The binder covers a largely hydrophobic surface on a PocR domain-containing protein, where several strands lie beside helices bearing aromatic and aliphatic side chains. It is a 70-residue minibinder that lays its first helix across this surface, with support from its third.

Target sequence: MAEKQFSERARWFLQNLQRLQDDFAESVGGQIVTTDKEGNLVTKMSGAQRVCKLIMGTEKGKTKCGEAYKTALSLVKTMKEPAFMDCYAGYASLWVPIKINGKIVGSITGCGGRYDRGESREALREKFSKLADELGISDKEDFLKAAVDEIKPVVTLAEEEVLKEVFGE

Starting binder: NAKAAIKRIVAKFQAFVIMAEVLQFGKDADVEEKRKELEKVLEEKEIDEKERKELLKKFDNFVELVKAYN

Folding the sequences together gives this model.
């Protein structure tokens, strides 16, 4: 009885966390996900962009993103403050610790922000073409469409400077 | 203007974290303490009065939903 109630409460928690995250992602207009303290995803990504689905659809993409998540969580646990860094694909990500009873149990993460650094569309396509090769993506043109043309939101240089000043290393 | 935009985004993330704690504890949540925590975040991030009221209202409505489900 107690184990069944605990399992039902955990399921209820995760379902409502997902709903809260979906509403939050809609409010900020972004791609949002929640992880545990080891960087494992505990929610489905809200506002998931096609480029991230394509990357995570490859074995190497899963591994590389997972390594980046672990690195981010390690930093967040050390700093005990939000951390700002590039994801595996080179997009902006902000990692905000979830603290329960003073302990960090995970992070709520906003990611998939394309930097506006004045790079030409062709320079961006060349960069992501190399990423597609690294990941073994066969339909390269489709990947480039997702990574360069469809990606949002945009992080301005001014916003990047503030993020690096406050949260970056 | 970029500083204000970043402060607003961070405040919204921190509001989410506070609400996730309320969800974790359910009926056992110290709602008054968490509401004060949210108010402090909104003040520290210099969120304007209109947006502060909206976020606090979302928090209060969320608490009612959590209480109704427990």
């Amino acid at each position: 009885m107690a184990e069944k109630q605990f399992s039902e409460r955990a399921r209820w928690f995760l379902q409502n966390l997902q709903r809260l995250q979906d509403d939050f992602a809609e409010s900020v207009g972004g791609q949002i996900v929640t992880t545990d303290k080891e960087g494992n995803l505990v929610t489905k990504m809200s506002g998931a962009q096609r480029v991230c689905k394509l990357i995570m659809g490859t074995e190497k993409g899963k591994t590389k993103c997972g390594e980046a998540y672990k690195t981010a969580l390690s930093l967040v646990k050390t700093m005990k403050e939000p951390a700002f860094m590039d994801c595996y694909a080179g997009y902006a990500s902000l990692w905000v610790p979830i603290k329960i009873n003073g302990k960090i149990v995970g992070s709520i993460t906003g990611c998939g922000g394309r930097y506006d650094r004045g790079e030409s569309r062709e320079a961006l396509r060349e960069k992501f073409s190399k990423l597609a090769d690294e990941l073994g993506i066969s339909d390269k043109e489709d990947f480039l469409k997702a990574a360069v043309d469809e990606i949002k939101p945009v992080v301005t240089l001014a916003e990047e400077e503030v993020l690096k000043e406050v949260f970056g290393e | 203007n970029a500083k204000a935009a970043i402060k607003r985004i961070v405040a919204k993330f921190q509001a989410f974290v506070i609400m996730a704690e309320v969800l974790q504890f359910g009926k056992d949540a110290d709602v008054e303490e968490k509401r004060k925590e949210l108010e402090k975040v909104l003040e520290e991030k210099e969120i304007d009065e209109k947006e502060r009221k909206e976020l606090l209202k979302k928090f209060d409505n969320f608490v009612e939903l959590v209480k109704a489900y427990n």

All structures and binding changes here are computed, not measured. Each mutant carries swaps in the binder and is compared with the reference, the best design so far.

The predicted consequence of A2→N is much weaker binding. Near the start of helix 1, the alanine rests against target A158 and E159, whereas asparagine keeps only E159. A larger polar group may fit poorly here, though with hydrogen bonds appearing elsewhere, the contacts hardly explain so large a drop.

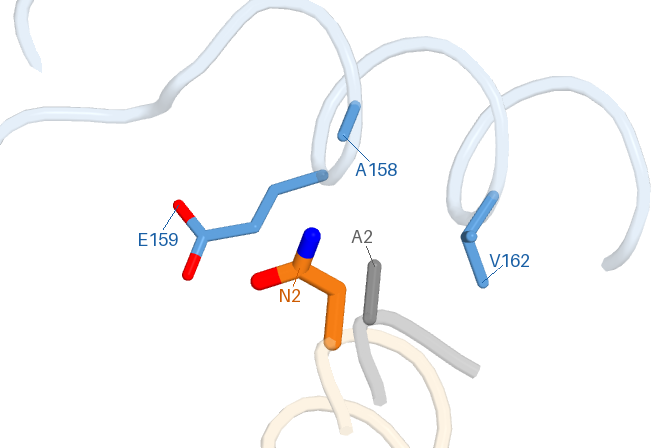
A2→N beside target A158, E159 and V162, with the old side chain gray, the new one orange and target residues blue. Each close-up shows one of several predicted models, with close polar atoms joined by dashes; the description keeps to bonds found in a majority of the models.

With F25→V + K58→R, the binder is expected to bind far less avidly. Binder F25 leans on target I100, but valine only grazes R9. On helix 3, arginine stays as peripheral as the lysine, skimming target D23, F24 and S27. Losing I100 is a plausible cause, but neither swap is tested alone.

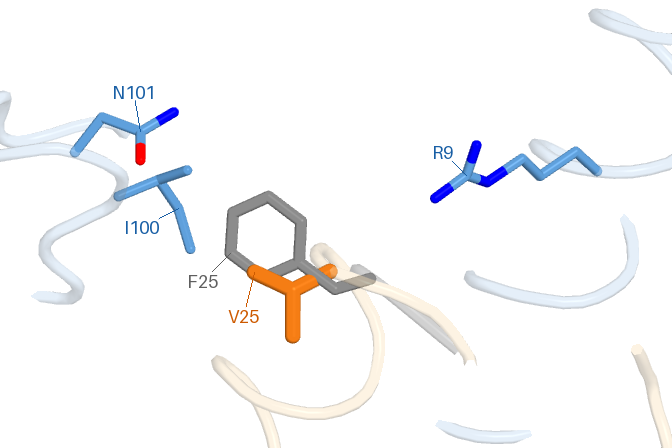
F25→V near target R9, I100 and N101.

Under F13→T, the computed affinity moves downward. From the middle of helix 1, the ring reaches target F24 and strand residues I32, V96, I108, T109 and G110. Threonine retains only F24 and V96, probably leaving much of a hydrophobic pocket empty.

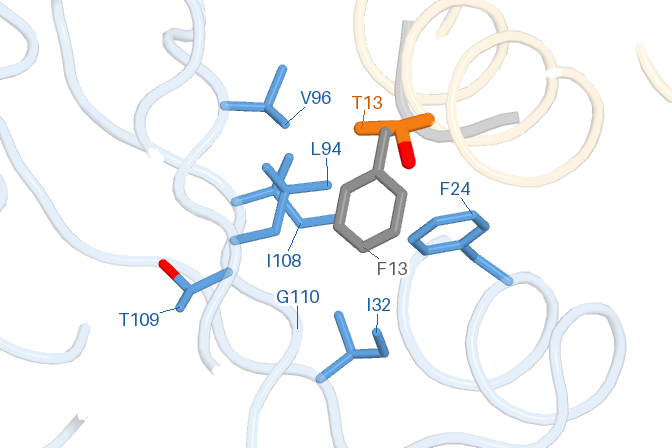
F13→T among target F24, I32, V96 and I108.

Following F16→L + F25→Q, the binder is predicted to bind more tightly. Leucine gives up target L17 and Q21, keeps L20, F24 and I108, and adds I32. Glutamine preserves the contact with target I100. Binder V10 and V17 gain packing on the strands while binder F13 loses some, so the source of the benefit is unclear. Both swaps enter the reference.

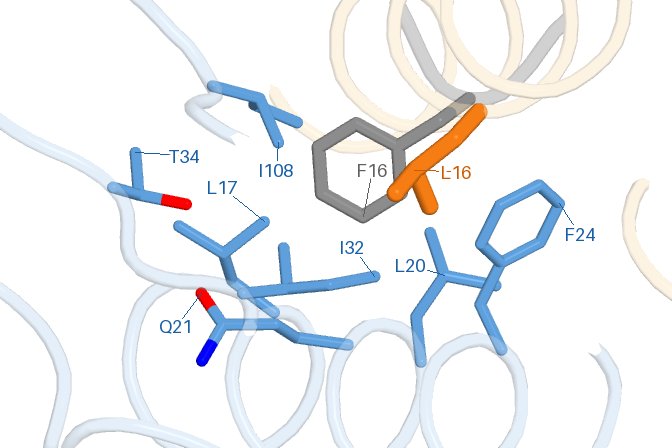
F16→L among target L17, L20, Q21, F24, I32 and I108.

The E21→D + Y69→R mutant is modelled to bind about as tightly as the reference. Binder E21 lies along target I98, K99 and I100 and hydrogen-bonds to the K99 backbone; the shorter aspartate scarcely reaches K99. Arginine on helix 3 keeps the tyrosine's contact with target W12 but brings like charge near R19. Extra packing by binder F13 may offset these costs. Neither swap is kept.

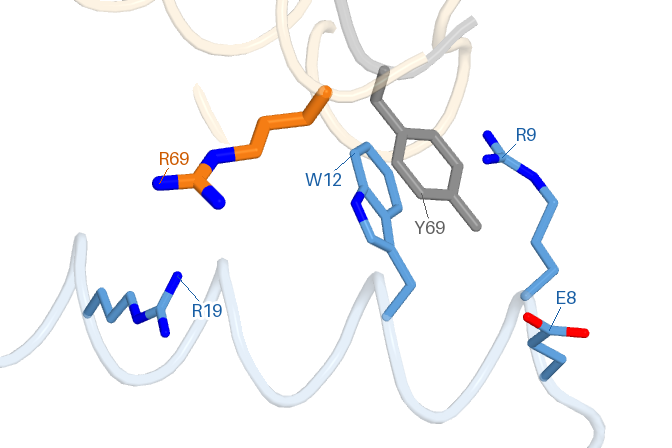
Y69→R near target E8, R9, W12 and R19.

L16→I is computed to be unfavorable for binding. Isoleucine still meets target L20, F24 and I108 but loses I32, and binder Q25 leaves target I100. The two side chains are equal in size, so shape is the likely issue: isoleucine branches closer to the backbone.

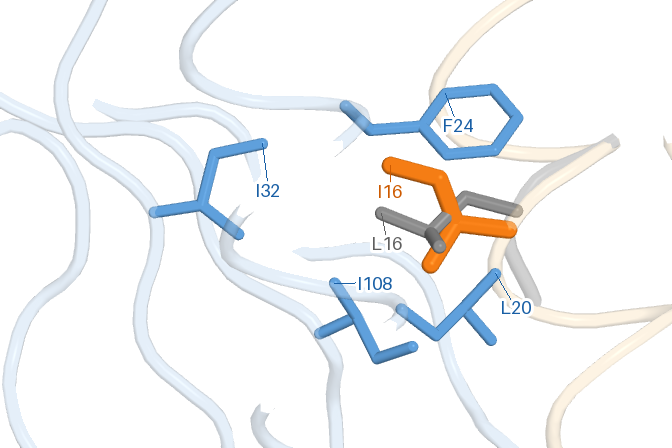
L16→I among target L20, F24, I32 and I108.

The expected consequence of K12→A + M19→S is weakened binding. Alanine maintains the lysine's contact with target F24, but serine all but loses L20, against which methionine was nestled. Binder L16 also parts from target I32. Shortening both side chains probably leaves less nonpolar surface buried, though their shares cannot be separated.

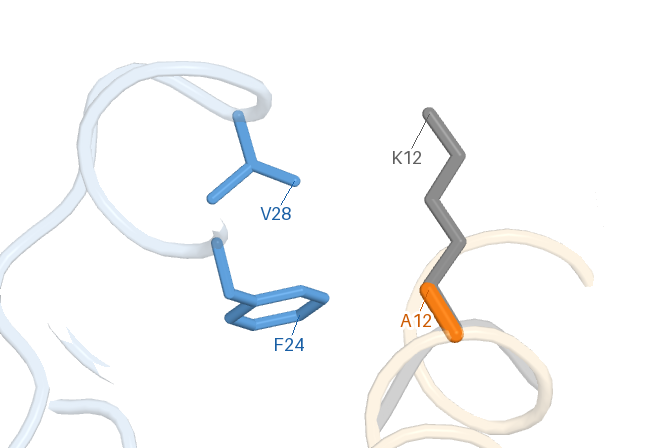
K12→A beside target F24 and V28.

With K12→R, the binder is predicted to bind much as before. Arginine keeps target F24 and extends to V28. The added contact brings no clear benefit, perhaps because a charged group still sits beside nonpolar ones. The reference retains lysine.

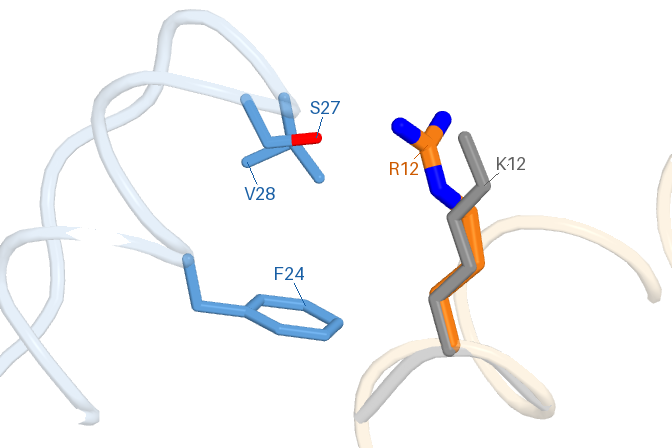
K12→R beside target F24, S27 and V28.

Under I6→K + L23→Y, the modelled affinity falls sharply. Binder I6 fits against target E159, V162 and L163, while lysine merely brushes L163. Binder L23 sits among target W12, F13, N16 and L17; tyrosine loses L17 but hydrogen-bonds to the W12 and F13 backbones. Lost hydrophobic packing toward either end of helix 1 may outweigh those bonds.

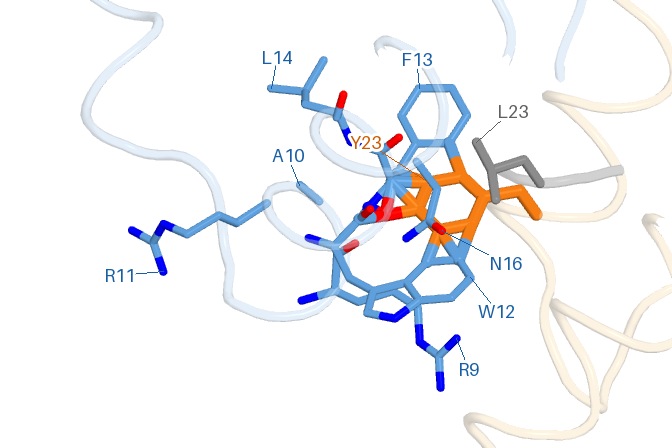
L23→Y near target W12, F13 and N16.

Following K12→L, the binder is expected to hold the target more tightly. Leucine adds target V28 to the existing F24 contact, and neighboring binder F13 gains target V28, V96 and I108. Arginine also reaches V28 without a clear gain, which suggests that this patch rewards a fully nonpolar partner. L12 joins the reference.

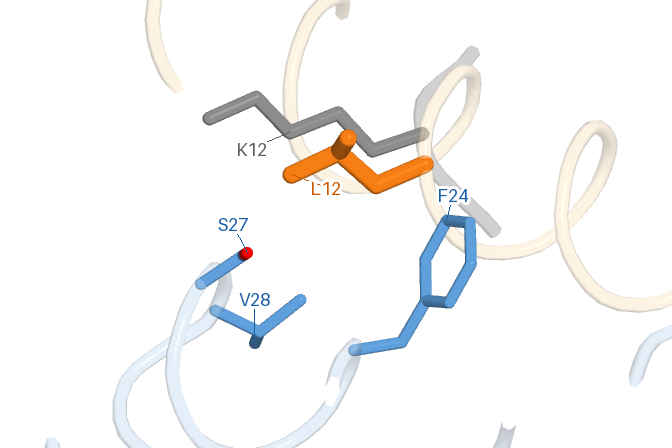
K12→L beside target F24, S27 and V28.

The L16→F + V17→A mutant is predicted to bind more tightly than the reference. The restored ring keeps all of leucine's partners and adds target L17. Alanine largely withdraws from target V96, I98 and I108, where valine was packed, while binder V10 gains target P82 and L94 and binder Q14 also meets P82. A smaller neighbor may let the ring and helix settle better, but the swaps are not separated. Both are carried forward.

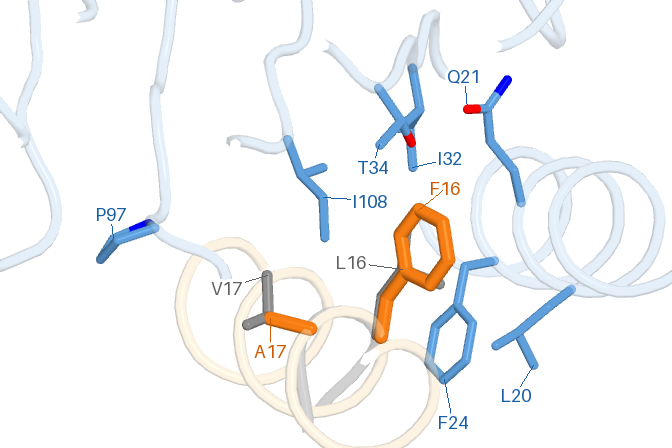
L16→F + V17→A among target L20, F24, I32, P97 and I108.

A2→S + K34→I is computed to be strongly unfavorable. Serine touches target A158 as well as alanine's partner E159. On helix 2, isoleucine gives up the lysine's marginal contact with target K99. Elsewhere, binder R8 loses a hydrogen bond to the target S27 backbone, and binder L12 leaves target S27 and V28. These distant losses may matter, since the local changes explain little.

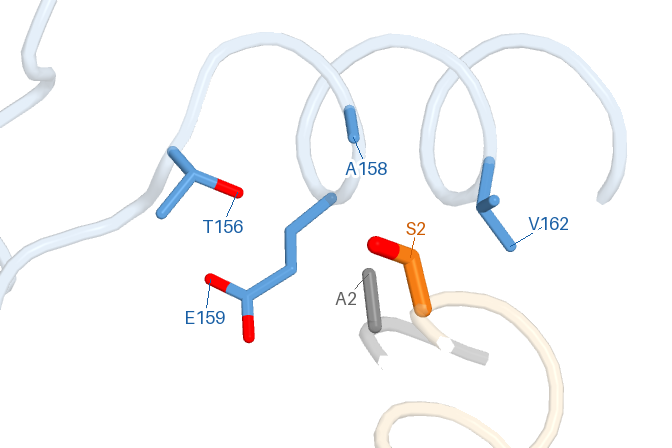
A2→S near target A158, E159 and V162.

The modelled consequence of F13→L + E21→W is weaker binding. Leucine holds target I32, L94 and V96 but misses V28, I108, T109 and G110. Tryptophan keeps only target I100, forfeiting glutamate's packing with I98 and K99 and its backbone hydrogen bond. Either could be responsible, although the first echoes the threonine mutant.

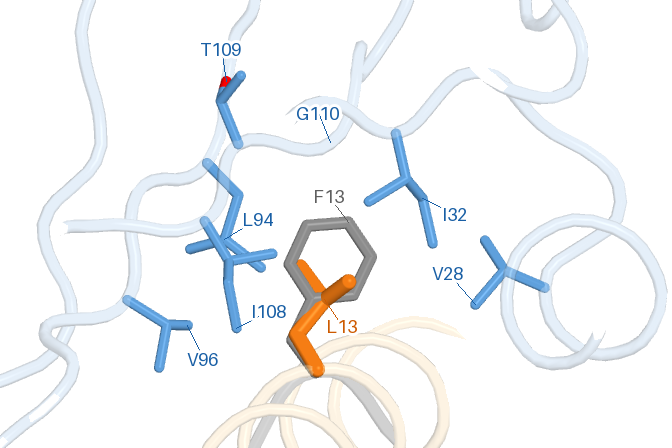
F13→L among target V28, I32, L94, V96 and I108.

With A17→E, the binder is expected to bind about as avidly as before. Glutamate engages target V96, I98 and I108, which alanine only skims, and hydrogen-bonds to the K99 backbone. However, binder V10 loses target P82 and L94, and binder E21 loses target I98. The changes seem to cancel, and alanine stays.

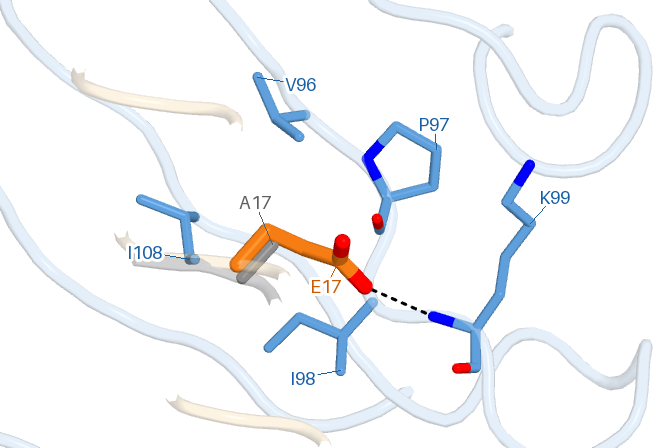
A17→E near target V96, I98, K99 and I108.

Under A17→W + A20→E, the predicted affinity drops steeply. Both alanines make only glancing contact, binder A20 with target F13, L17 and L20. Tryptophan now meets target V96 and glutamate meets I98, but binder E21 loses its hydrogen bond and binder V10 leaves target L94. The bulky ring may displace the helix, or the new charge may be costly in nonpolar surroundings.

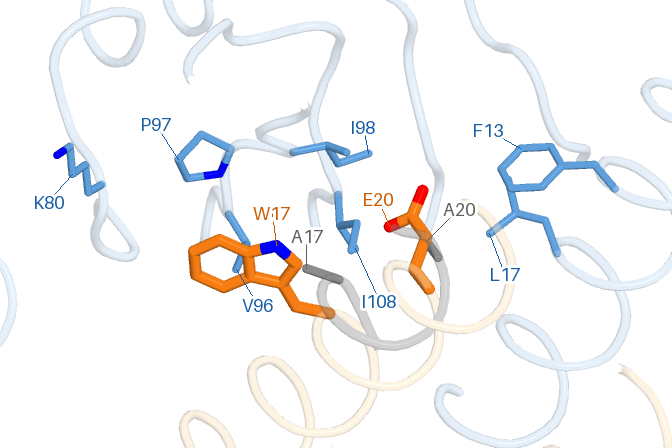
A17→W + A20→E among target F13, L17, V96 and I98.

Following M19→L, the binder is computed to bind less tightly. Methionine spans target L20 and F24, whereas leucine reaches only L20. Binder R8 and L12 also lose their hold around target S27. Both side chains are hydrophobic, so methionine's length and flexibility are the likely advantage.

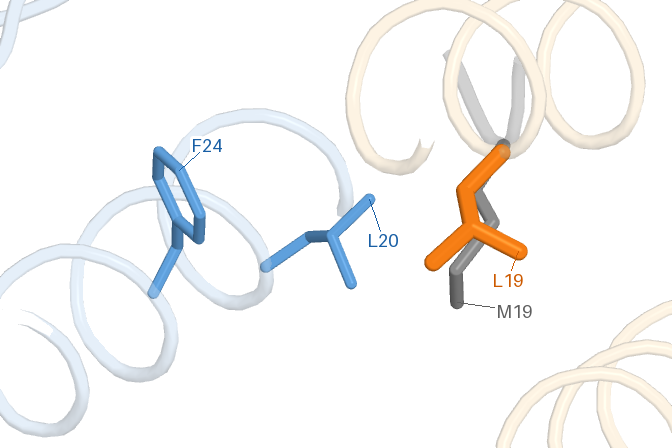
M19→L beside target L20 and F24.

The best design of the series carries K12→L + V17→A + F25→Q, with position 16 back at phenylalanine. It is predicted to bind far more tightly than the start, through a confidently modelled interface.

Final binder: NAKAAIKRIVALFQAFAIMAEVLQQGKDADVEEKRKELEKVLEEKEIDEKERKELLKKFDNFVELVKAYN

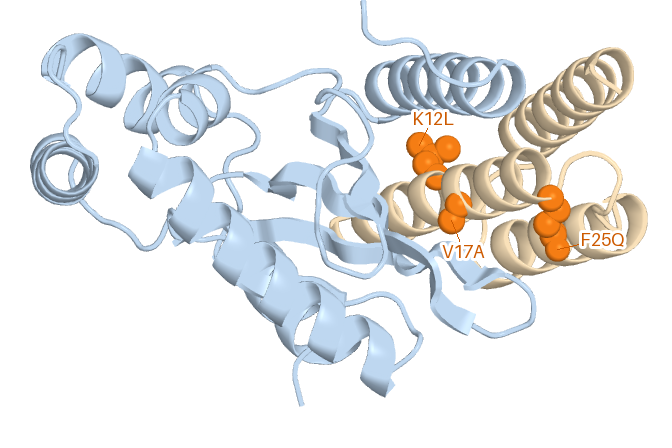
The final complex, with the target pale blue, the binder pale orange and side chains that differ from the start as orange spheres.

The predictions favor a binder whose first helix presents a closely fitted hydrophobic face. At its center, binder F13 supplies a large ring to the target's strands, while F16, paired with a small A17, lies against target L20, F24 and I32. Leucine is workable at binder position 16, and isoleucine less so. Nonpolar L12 and long, flexible M19 on the binder flank target F24. Toward the ends of the helix, binder I6 covers target V162 and L163, and binder L23 meets target W12, as does helix 3. Polar residues suit the edge, where binder E21 bonds to the target K99 backbone and binder Q25 reaches target I100.

The predictions argue against shrinking binder F13, shortening M19 or replacing A2 with a polar residue. On the less certain evidence of paired swaps, they also disfavor charge at binder position 6 or 20, tryptophan at 17, tyrosine at 23, and a side chain at 25 too short to reach target I100.